# An antibody interface with the transcriptional regulator YhcF

The target was YhcF, a GntR-family DNA-binding transcriptional regulator from Erysipelotrichales, or possibly one domain of it: MNDFHANTPIYLQVMDDIKMQIMNGTLKPGDKLPSVRELASTLEVNPNTIQRAFVELEREGFMRTERAVGRFVADNQALIDECRDKQIKKIITLFIEQMQQLGISKEEILQYLKEDDYGRINSYSELK

The starting binder was an antibody Fv, made of heavy and light variable domains: VH: QVQLVQSGAEVKKPGASVKVSCKASGYTFPTYNMHWVRQAPGQGLEWMGYILALFNVAKYNEKFRGKATMTSDTSASTAYMELSSLRSDDTAVYYCARDDSDGFYLDYWGQGTTVTVSS VL: DIVMTQSPSTLSASVGDRVTITCKASQDIDNDLAWYQQKPGKAPKLLISDASSLQSGVPSRFSGSGSGTEFTLTISSLQPDDFATYFCQQDKSSPLTFGQGTKLEIK

Predicted structure:
């Protein structure tokens, strides 16, 4: 499995993965992140790609740098909560758009969500 | 207080497989590489590879590609290594070990899991 | 693969002695070298990183030196707790490789 898609710049995919882990609580404020050199070696990408991702994460307020110590998840819970809410809305919007492309009415969408037929919540983790 | 606790000793027959676990605590599990190192009886240390849970990426010593499979469960802060098609020369102590996030030096080690493959 | 060769394989010494263990790399590894101590039945313990950087909690009688292809671990005055096997390890290139070990025994 390749973790990177060819159609999206690698540094954006690195950013998105880190942001997702911050939003879902896997990475907590104050947690230390791998160095640019170590992460670039692990992912087999140019160090400048990782550096760009980290600079942008810091600019957006998700990371902070302690000079000579390392990089850490920023203590900005309000930003994290806002980003998570926006991501949820984006996913819901896309889901509704795709269902409407199938000709499914709003009422039918609600009926599907009520039925446990699509209870992927019950069966999950098909991911390897 | 960083701690790595490994699953207990295993005795297996040739051709079987074994999955060793390494439960981490006291640090941010996904952002540090978790290495696996083996030590055959009376022998030195041999690096097998590592996994970084943050990106679900495993890197292998080519000698062990196809023999070892390294995975992780971030919600349980646990790394796993599965050895397939076991042979008697797979008998060894298998250690998990964390690097220090700034280099590939192994600063904390699990207690080791003895895997014995008897014909 | 970078081959790490330690000498001697076994060293007998007395409490209070100064001992030196040598590690040679098959190619230039800059200062990308670590030293580990292992006691029987225990996991290895990191002593030194980057050839000479002493890990927290490691006694100052331990020191490392060298760069390029030749490195040394020195114990300035042996203590009873120091009798163990010592390994060097390079992290310059994959795969990570260890020396074969040096067993330090009480005389």
């Amino acid at each position: 499995m390749n973790d990177f898609h060819a159609n999206t710049p690698i540094y954006l995919q690195v950013m998105d993965d880190i942001k997702m882990q911050i939003m879902n609580g896997t990475l907590k404020p104050g947690d230390k992140l791998p160095s640019v050199r170590e992460l670039a070696s692990t992912l087999e990408v140019n160090p400048n790609t990782i550096q760009r991702a980290f600079v942008e994460l810091e600019r957006e307020g998700f990371m902070r740098t302690e000079r000579a110590v390392g990089r850490f998840v920023a203590d900005n819970q309000a930003l994290i909560d806002e980003c998570r809410d926006k991501q949820i809305k984006k996913i819901i919007t896309l889901f509704i758009e795709q269902m409407q492309q199938l000709g499914i009415s709003k009422e039918e969408i609600l009926q599907y969500l009520k039925e446990d037929d699509y209870g992927r919540i019950n069966s999950y983790s098909e991911l390897k | 207080q960083v701690q790595l606790v490994q699953s207990g000793a295993e005795v297996k027959k040739p051709g079987a497989s074994v999955k060793v676990s390494c439960k981490a605590s006291g640090y941010t599990f996904p952002t540090y590489n978790m290495h696996w190192v083996r030590q055959a009886p009376g022998q030195g240390l041999e690096w097998m590879g590592y996994i970084l849970a943050l990106f679900n990426v495993a890197k292998y010593n080519e000698k062990f590609r196809g023999k070892a499979t390294m995975t992780s469960d971030t919600s349980a802060s646990t790394a796993y290594m599965e050895l397939s098609s076991l042979r008697s020369d797979d008998t060894a102590v298998y250690y998990c070990a964390r690097d220090d996030s700034d280099g590939f030096y192994l600063d904390y080690w699990g207690q080791g899991t003895t895997v014995t493959v008897s014909s | 693969d970078i081959v790490m060769t330690q000498s001697p394989s076994t060293l007998s010494a007395s409490v209070g002695d100064r001992v030196t263990i040598t590690c040679k790399a098959s190619q230039d590894i800059d200062n990308d070298l670590a030293w580990y101590q292992q006691k029987p039945g225990k996991a290895p313990k990191l002593l030194i990183s980057d050839a000479s950087s002493l890990q927290s909690g490691v006694p100052s009688r331990f020191s490392g030196s060298g760069s390029g292809t030749e490195f040394t671990l020195t114990i300035s005055s042996l203590q009873p707790d120091d009798f163990a096997t010592y390994f060097c390890q390079q992290d310059k290139s994959s795969p990570l490789t260890f020396g074969q070990g040096t067993k330090l025994e009480i005389k």

Residues were numbered sequentially along each chain, without an antibody numbering scheme. The site on the target combined a nonpolar patch, including Leu27, Pro34, Leu39 and Leu43, with charged residues such as Lys32, Arg37, Glu38 and Glu44. Of the antibody's binding loops (CDRs), heavy CDR1 lay near target Asp31, heavy CDR2 covered the patch, and heavy CDR3 ran from target Lys32 to Ser41.

All structures were predicted, and effects on binding were inferred from computed assessments of their interfaces, with nothing measured. Each design was made from and compared with the best one so far, called the working design.

## Heavy CDR3 and the stretch around target Glu38

The first design changed heavy Asp99 to Thr. The aspartate had sat close to target Glu38, which shared its negative charge. This replacement was predicted to be deleterious, and the antibody could no longer be placed reliably on the target. Removing an apparent repulsion might have been expected to help, so the contacts did not explain the result. The aspartate may have supported the shape of its own loop.

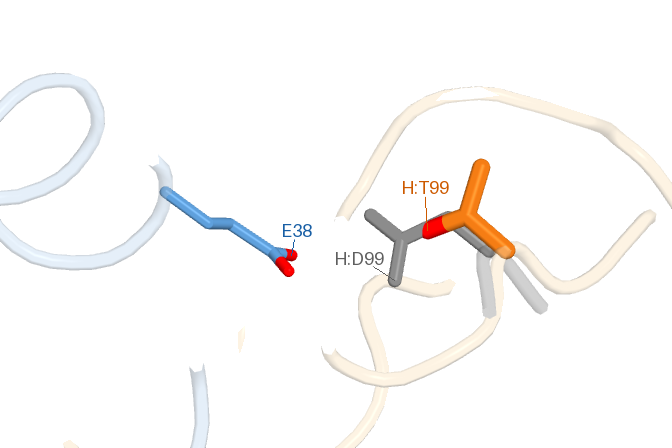
Heavy Asp99 to Thr is shown beside target Glu38, with the old side chain gray, the new one orange and the target blue. The close-ups each come from a single predicted structure, whose polar contacts are dashed; the description keeps to bonds found in a majority of the models.

Next came heavy Ser101 to Gln, at a residue whose backbone had hydrogen-bonded to the backbone of target Ser35. Predicted binding was improved, and this became the working design. Glutamine kept that bond, and its backbone also bonded to the Ser35 side chain. Its own side chain lay against target Lys32 and Pro34 and hydrogen-bonded to the Lys32 backbone. The longer reach and terminal amide probably accounted for the gain, even though heavy Asp100 now sat near the like charge of target Glu38.

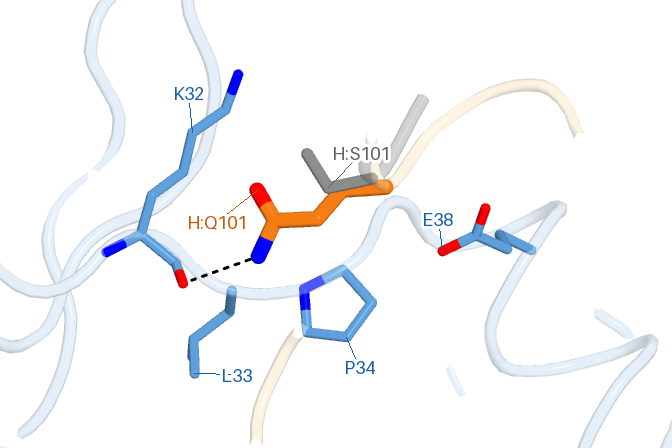
Heavy Ser101 to Gln is shown with target Lys32, Leu33, Pro34 and Glu38.

The following design changed heavy Gln101 to Gly, replacing the residue that touched target Lys32, Pro34 and Ser35. By the model, it was less likely to bind, so glutamine stayed. Glycine retained only the backbone-to-backbone bond with Ser35. Nearby, the heavy Asp102 side chain lost a hydrogen bond to Ser35, while the backbone of heavy Gly103 gained one to target Glu38. Backbone bonding apparently could not make up for the missing side chain.

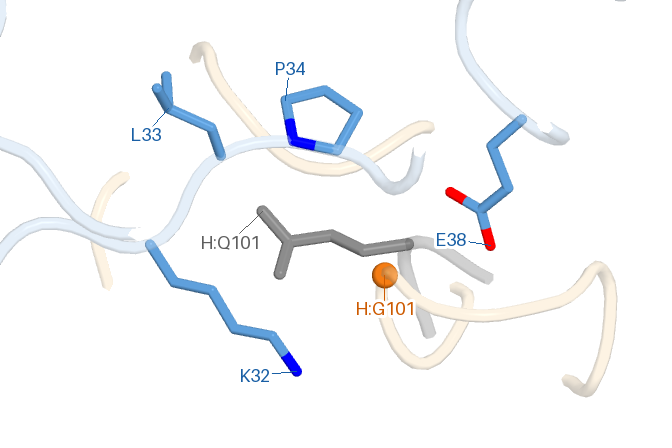
Heavy Gln101 to Gly appears beside target Lys32, Leu33, Pro34 and Glu38.

## Heavy CDR2 and the nonpolar patch

Heavy Leu54 to Thr altered a residue that rested against target Gln21 and Leu27 and hydrogen-bonded to Gln21 through its backbone. The replacement was predicted to be severely damaging and was dropped. No dependable arrangement of the complex emerged. Threonine, shorter and more polar, probably could not cover the surface that leucine had covered.

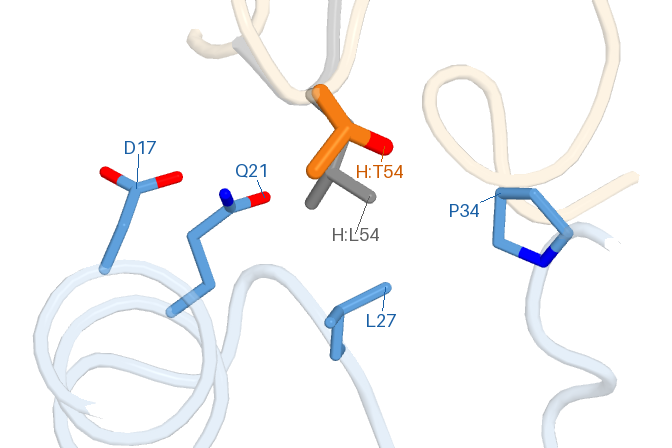
Heavy Leu54 to Thr is drawn among target Asp17, Gln21, Leu27 and Pro34.

One design combined heavy Leu52 to Phe with heavy Phe55 to Leu. Leu52 had touched target Thr42, while Phe55 had contacted target Val14, Asp17, Ile18, Leu39 and Leu43. Together the replacements were predicted to be advantageous, and both entered the working design.

Phe52 now spanned target Pro34, Leu39 and Thr42, whereas Leu55 touched just Asp17 and Leu43. Heavy Leu54 lost its backbone bond to target Gln21, and heavy Asp102 bonded to target Ser35 through its backbone instead of its side chain. A broad aromatic ring may have fitted the patch better from position 52, but neither replacement was tried alone, so the credit belonged to the pair.

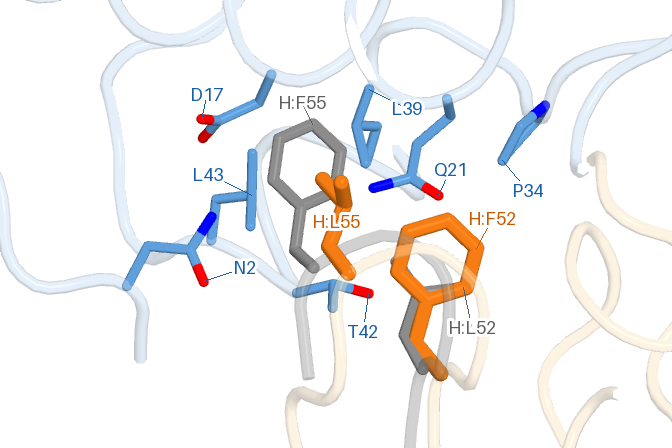
Heavy Leu52 to Phe and heavy Phe55 to Leu are shown with target residues including Asp17, Pro34, Leu39, Thr42 and Leu43.

In this new setting came heavy Leu54 to Ile, with the leucine still lying against target Gln21 and Leu27. Predicted binding was sharply reduced, and leucine was retained. The model found no convincing placement for the variant. Isoleucine matches leucine in size and is similarly nonpolar, but like threonine it branches right next to the backbone. The result suggested that shape mattered here as well as hydrophobicity.

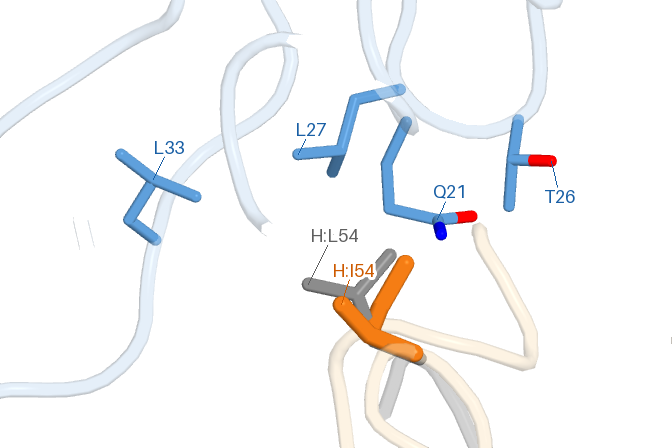
Heavy Leu54 to Ile appears with target Gln21, Thr26, Leu27 and Leu33.

Another design paired heavy Leu54 to Phe with light Asp91 to Asn. The leucine had contacted target Gln21 and Leu27, and the aspartate had held target Arg37 through a salt bridge and a hydrogen bond from its backbone. The combination was predicted to be highly deleterious, and neither replacement was kept. The complex was too uncertain for its contacts to be read. The ring may have crowded the patch, or asparagine may have sat poorly beside Arg37, but the effects could not be separated.

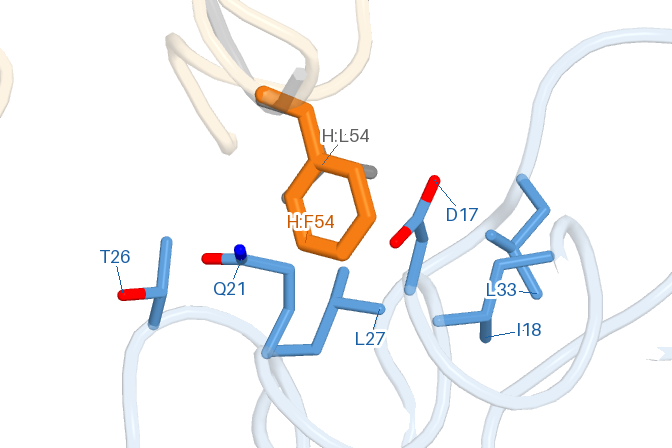
Heavy Leu54 to Phe is overlaid on the earlier design's pose, among target Asp17, Ile18, Gln21, Thr26, Leu27 and Leu33.

## The heavy loops along target Gln21 to Ser35

In CDR1, heavy Pro30 to Leu replaced a residue that leaned on target Thr26. The model rated this design less likely to bind, and proline remained. Leucine still reached Thr26, but heavy Leu55 lost contact with target Asp17. Proline restricts the backbone, and that stiffness may have helped position the neighbouring loops.

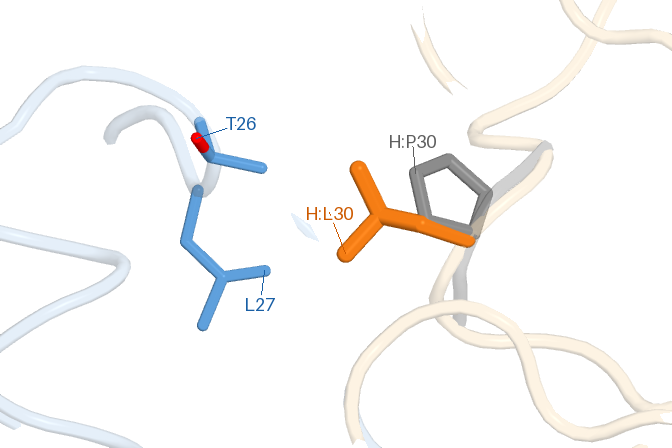
Heavy Pro30 to Leu is drawn next to target Thr26 and Leu27.

Heavy Gln101 to Ser restored the starting residue where glutamine had engaged target Lys32, Pro34 and Ser35. Predicted binding was reduced, so the reversal was discarded. Serine touched Pro34 and kept the backbone-to-backbone bond with Ser35, but did not reach Lys32. Heavy Lys59 also lost its packing and salt bridge with target Glu44, and the heavy Asp102 backbone let go of Ser35. Glutamine's reach thus seemed useful with either version of CDR2.

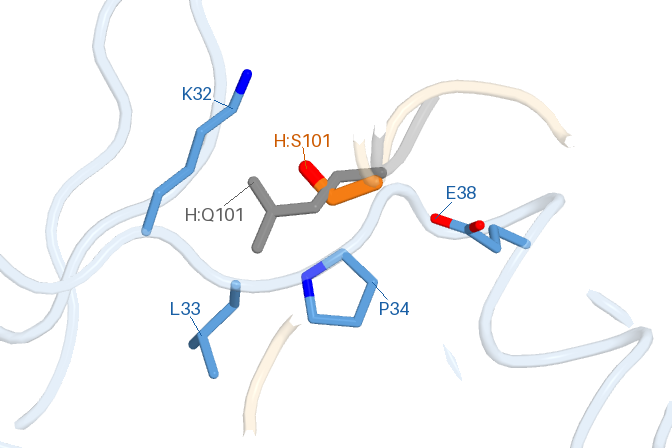
Heavy Gln101 to Ser is shown against target Lys32, Leu33, Pro34 and Glu38.

Heavy Leu54 to Met put an unbranched side chain where leucine had met target Gln21 and Leu27. It was predicted to be damaging, though less so than threonine or isoleucine had been, and was not adopted. Methionine touched the same residues, so the contacts alone did not explain the loss. Its flexible chain may have adapted to the space while filling it less snugly.

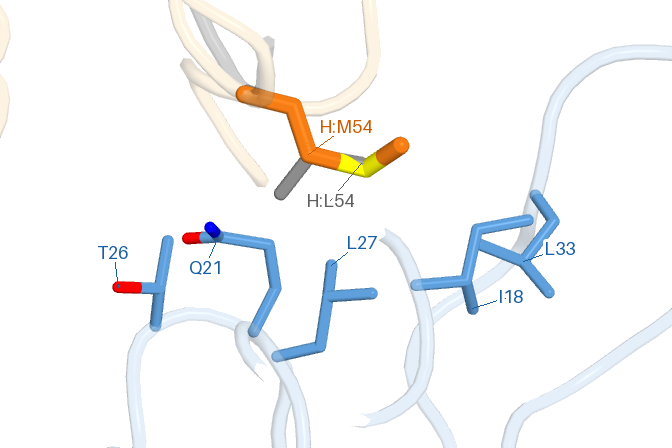
Heavy Leu54 to Met appears among target Ile18, Gln21, Thr26, Leu27 and Leu33.

Heavy Gln101 to Asp introduced a negative charge where glutamine had lain along target Lys32 and Pro34 and bonded to Ser35. This design was far less likely to bind, by the model, and glutamine again stayed. No trustworthy binding geometry was found. Although Lys32 offered a positive charge, aspartate was probably too short to reproduce glutamine's contacts and lacked its hydrogen-bond donor. It also added charge to an already acidic loop facing target Glu38.

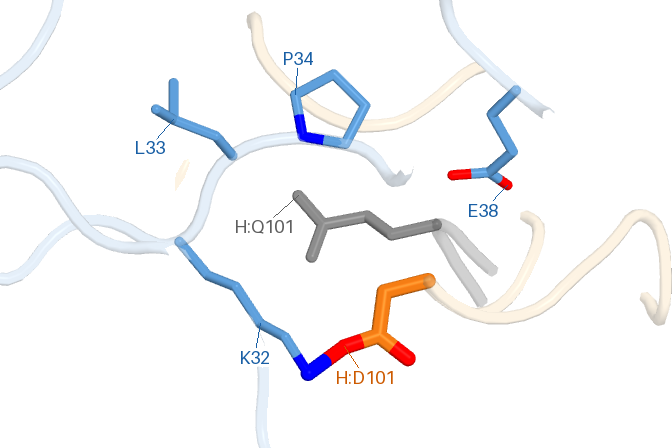
Heavy Gln101 to Asp is drawn with target Lys32, Leu33, Pro34 and Glu38.

## The target helix from Arg37 to Thr42

Light Asp91 to Ser changed the CDR3 residue that made a salt bridge and a backbone hydrogen bond with target Arg37. The replacement was predicted to be beneficial and joined the working design. Serine gave up the salt bridge but kept the hydrogen bond, and the backbone of heavy Phe104 gained a bond to target Glu38. A smaller, uncharged residue may have let heavy CDR3 settle better against the helix, outweighing the lost charge pair.

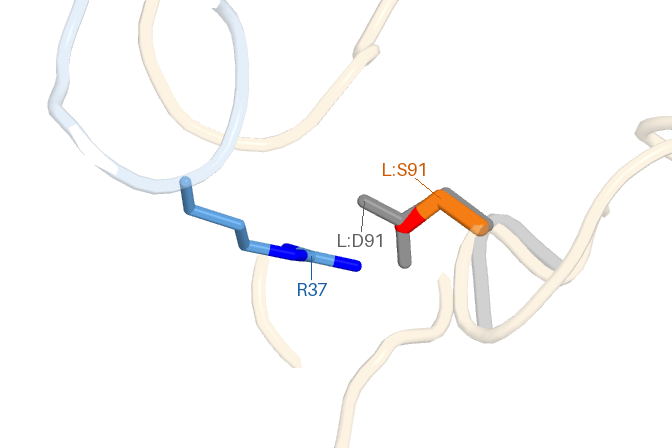
Light Asp91 to Ser is shown beside target Arg37.

Heavy Phe104 to Leu followed. The ring had rested on target Glu38 and Ser41, with the residue's backbone bonded to Glu38. Predicted binding was greatly reduced, and phenylalanine was kept. Leucine made no consistent contact with the target. Heavy Lys59 left target Glu44 for a hydrogen bond with Ser41, and heavy Asp102 bonded to target Ser35 through its side chain instead of its backbone. The flat ring probably braced the antibody against the helix in a way leucine could not.

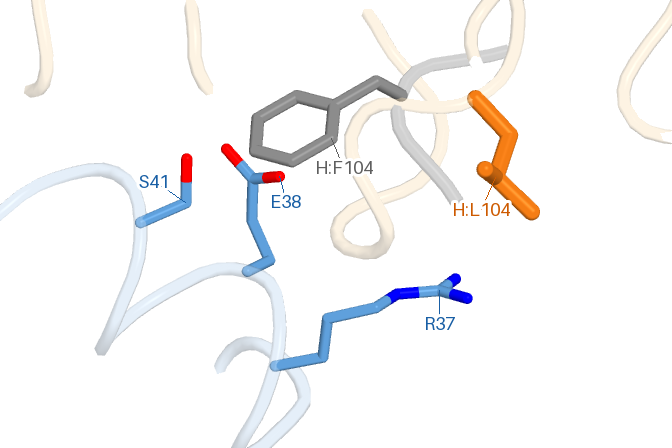
Heavy Phe104 to Leu appears with target Arg37, Glu38 and Ser41.

Heavy Asp102 to Leu replaced a residue whose backbone hydrogen-bonded to target Ser35 and Glu38. The change was predicted to be strongly deleterious and was set aside. The model could not settle on a credible complex. Because aspartate's contacts had run through its backbone, they did not directly explain the loss. Its polar side chain may have favored the loop shape that presented that backbone to the target.

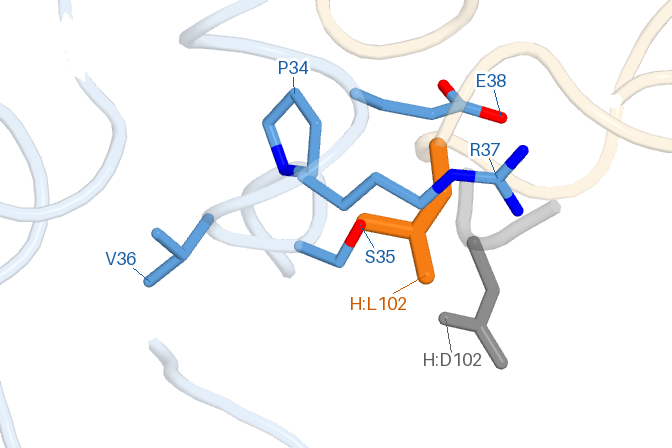
Heavy Asp102 to Leu is overlaid on the earlier design's pose, beside target Pro34, Ser35, Val36, Arg37 and Glu38.

Heavy Tyr50 to Phe removed the hydroxyl from a CDR2 residue that both touched and hydrogen-bonded to target Thr42. The replacement was predicted to be roughly neutral, and the working design kept tyrosine. The new ring still lay against Thr42, and heavy Asn33 gained a hydrogen bond to that residue, perhaps compensating for the hydroxyl. Elsewhere, heavy Val57 lost contact with Thr42, light Ser91 lost its bond to target Arg37, and heavy Asp102 switched from backbone to side chain in bonding to target Ser35.

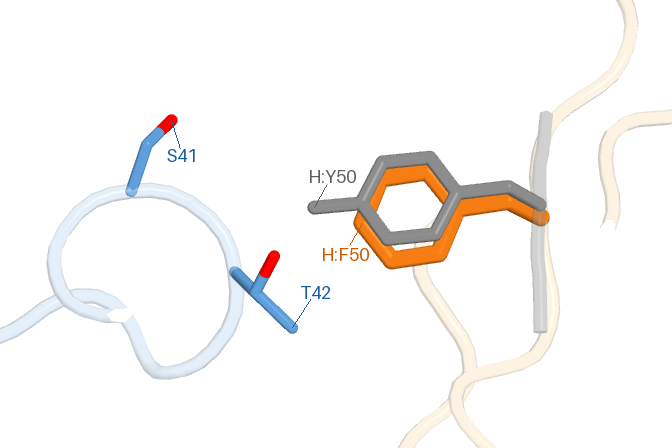
Heavy Tyr50 to Phe is drawn beside target Ser41 and Thr42.

## The whole interface

The best design overall had this sequence: VH: QVQLVQSGAEVKKPGASVKVSCKASGYTFPTYNMHWVRQAPGQGLEWMGYIFALLNVAKYNEKFRGKATMTSDTSASTAYMELSSLRSDDTAVYYCARDDQDGFYLDYWGQGTTVTVSS VL: DIVMTQSPSTLSASVGDRVTITCKASQDIDNDLAWYQQKPGKAPKLLISDASSLQSGVPSRFSGSGSGTEFTLTISSLQPDDFATYFCQQSKSSPLTFGQGTKLEIK

It carried heavy Leu52 to Phe, heavy Phe55 to Leu, heavy Ser101 to Gln and light Asp91 to Ser. Predicted binding was greatly improved over the start, although confidence in the modelled interface was only moderate.

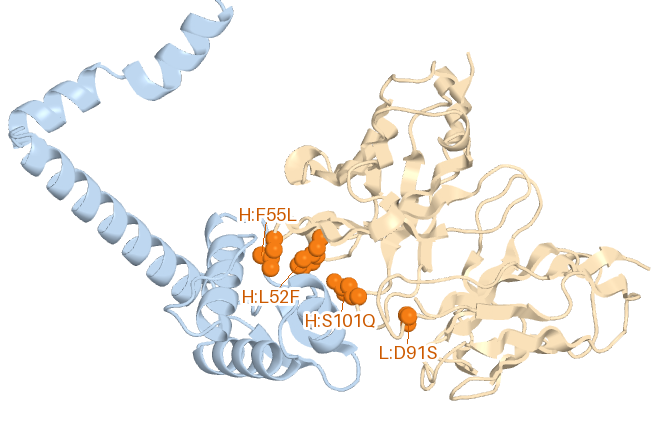
The whole final complex is shown with the target pale blue, the binder pale orange and the side chains that differ from the start as orange spheres.

On the target's nonpolar patch, the predictions favored hydrophobic side chains of particular shapes. Heavy Phe52 and Leu55 were favored as a pair, with the ring across target Pro34, Leu39 and Thr42 and the leucine finally against target Met1 and Leu43. Heavy position 54 preferred leucine beside target Gln21 and Leu27, and heavy position 30 preferred proline to leucine.

Along the more polar stretch, they favored a long, neutral hydrogen-bond donor at heavy 101 to reach the target Lys32 backbone, an aromatic ring at heavy 104 against the helix, and a small, uncharged serine at light 91. Either tyrosine or phenylalanine served at heavy 50. Salt bridges joined heavy Lys59 to target Glu44 and light Asp32 to target Arg37, though neither binder position was varied.

The predictions argued against branching next to the backbone at heavy 54, short or acidic residues at heavy 101, and trading the ring at heavy 104 for leucine. They also favored keeping the aspartates at heavy 99 and 102, even though their contacts alone made those side chains look dispensable.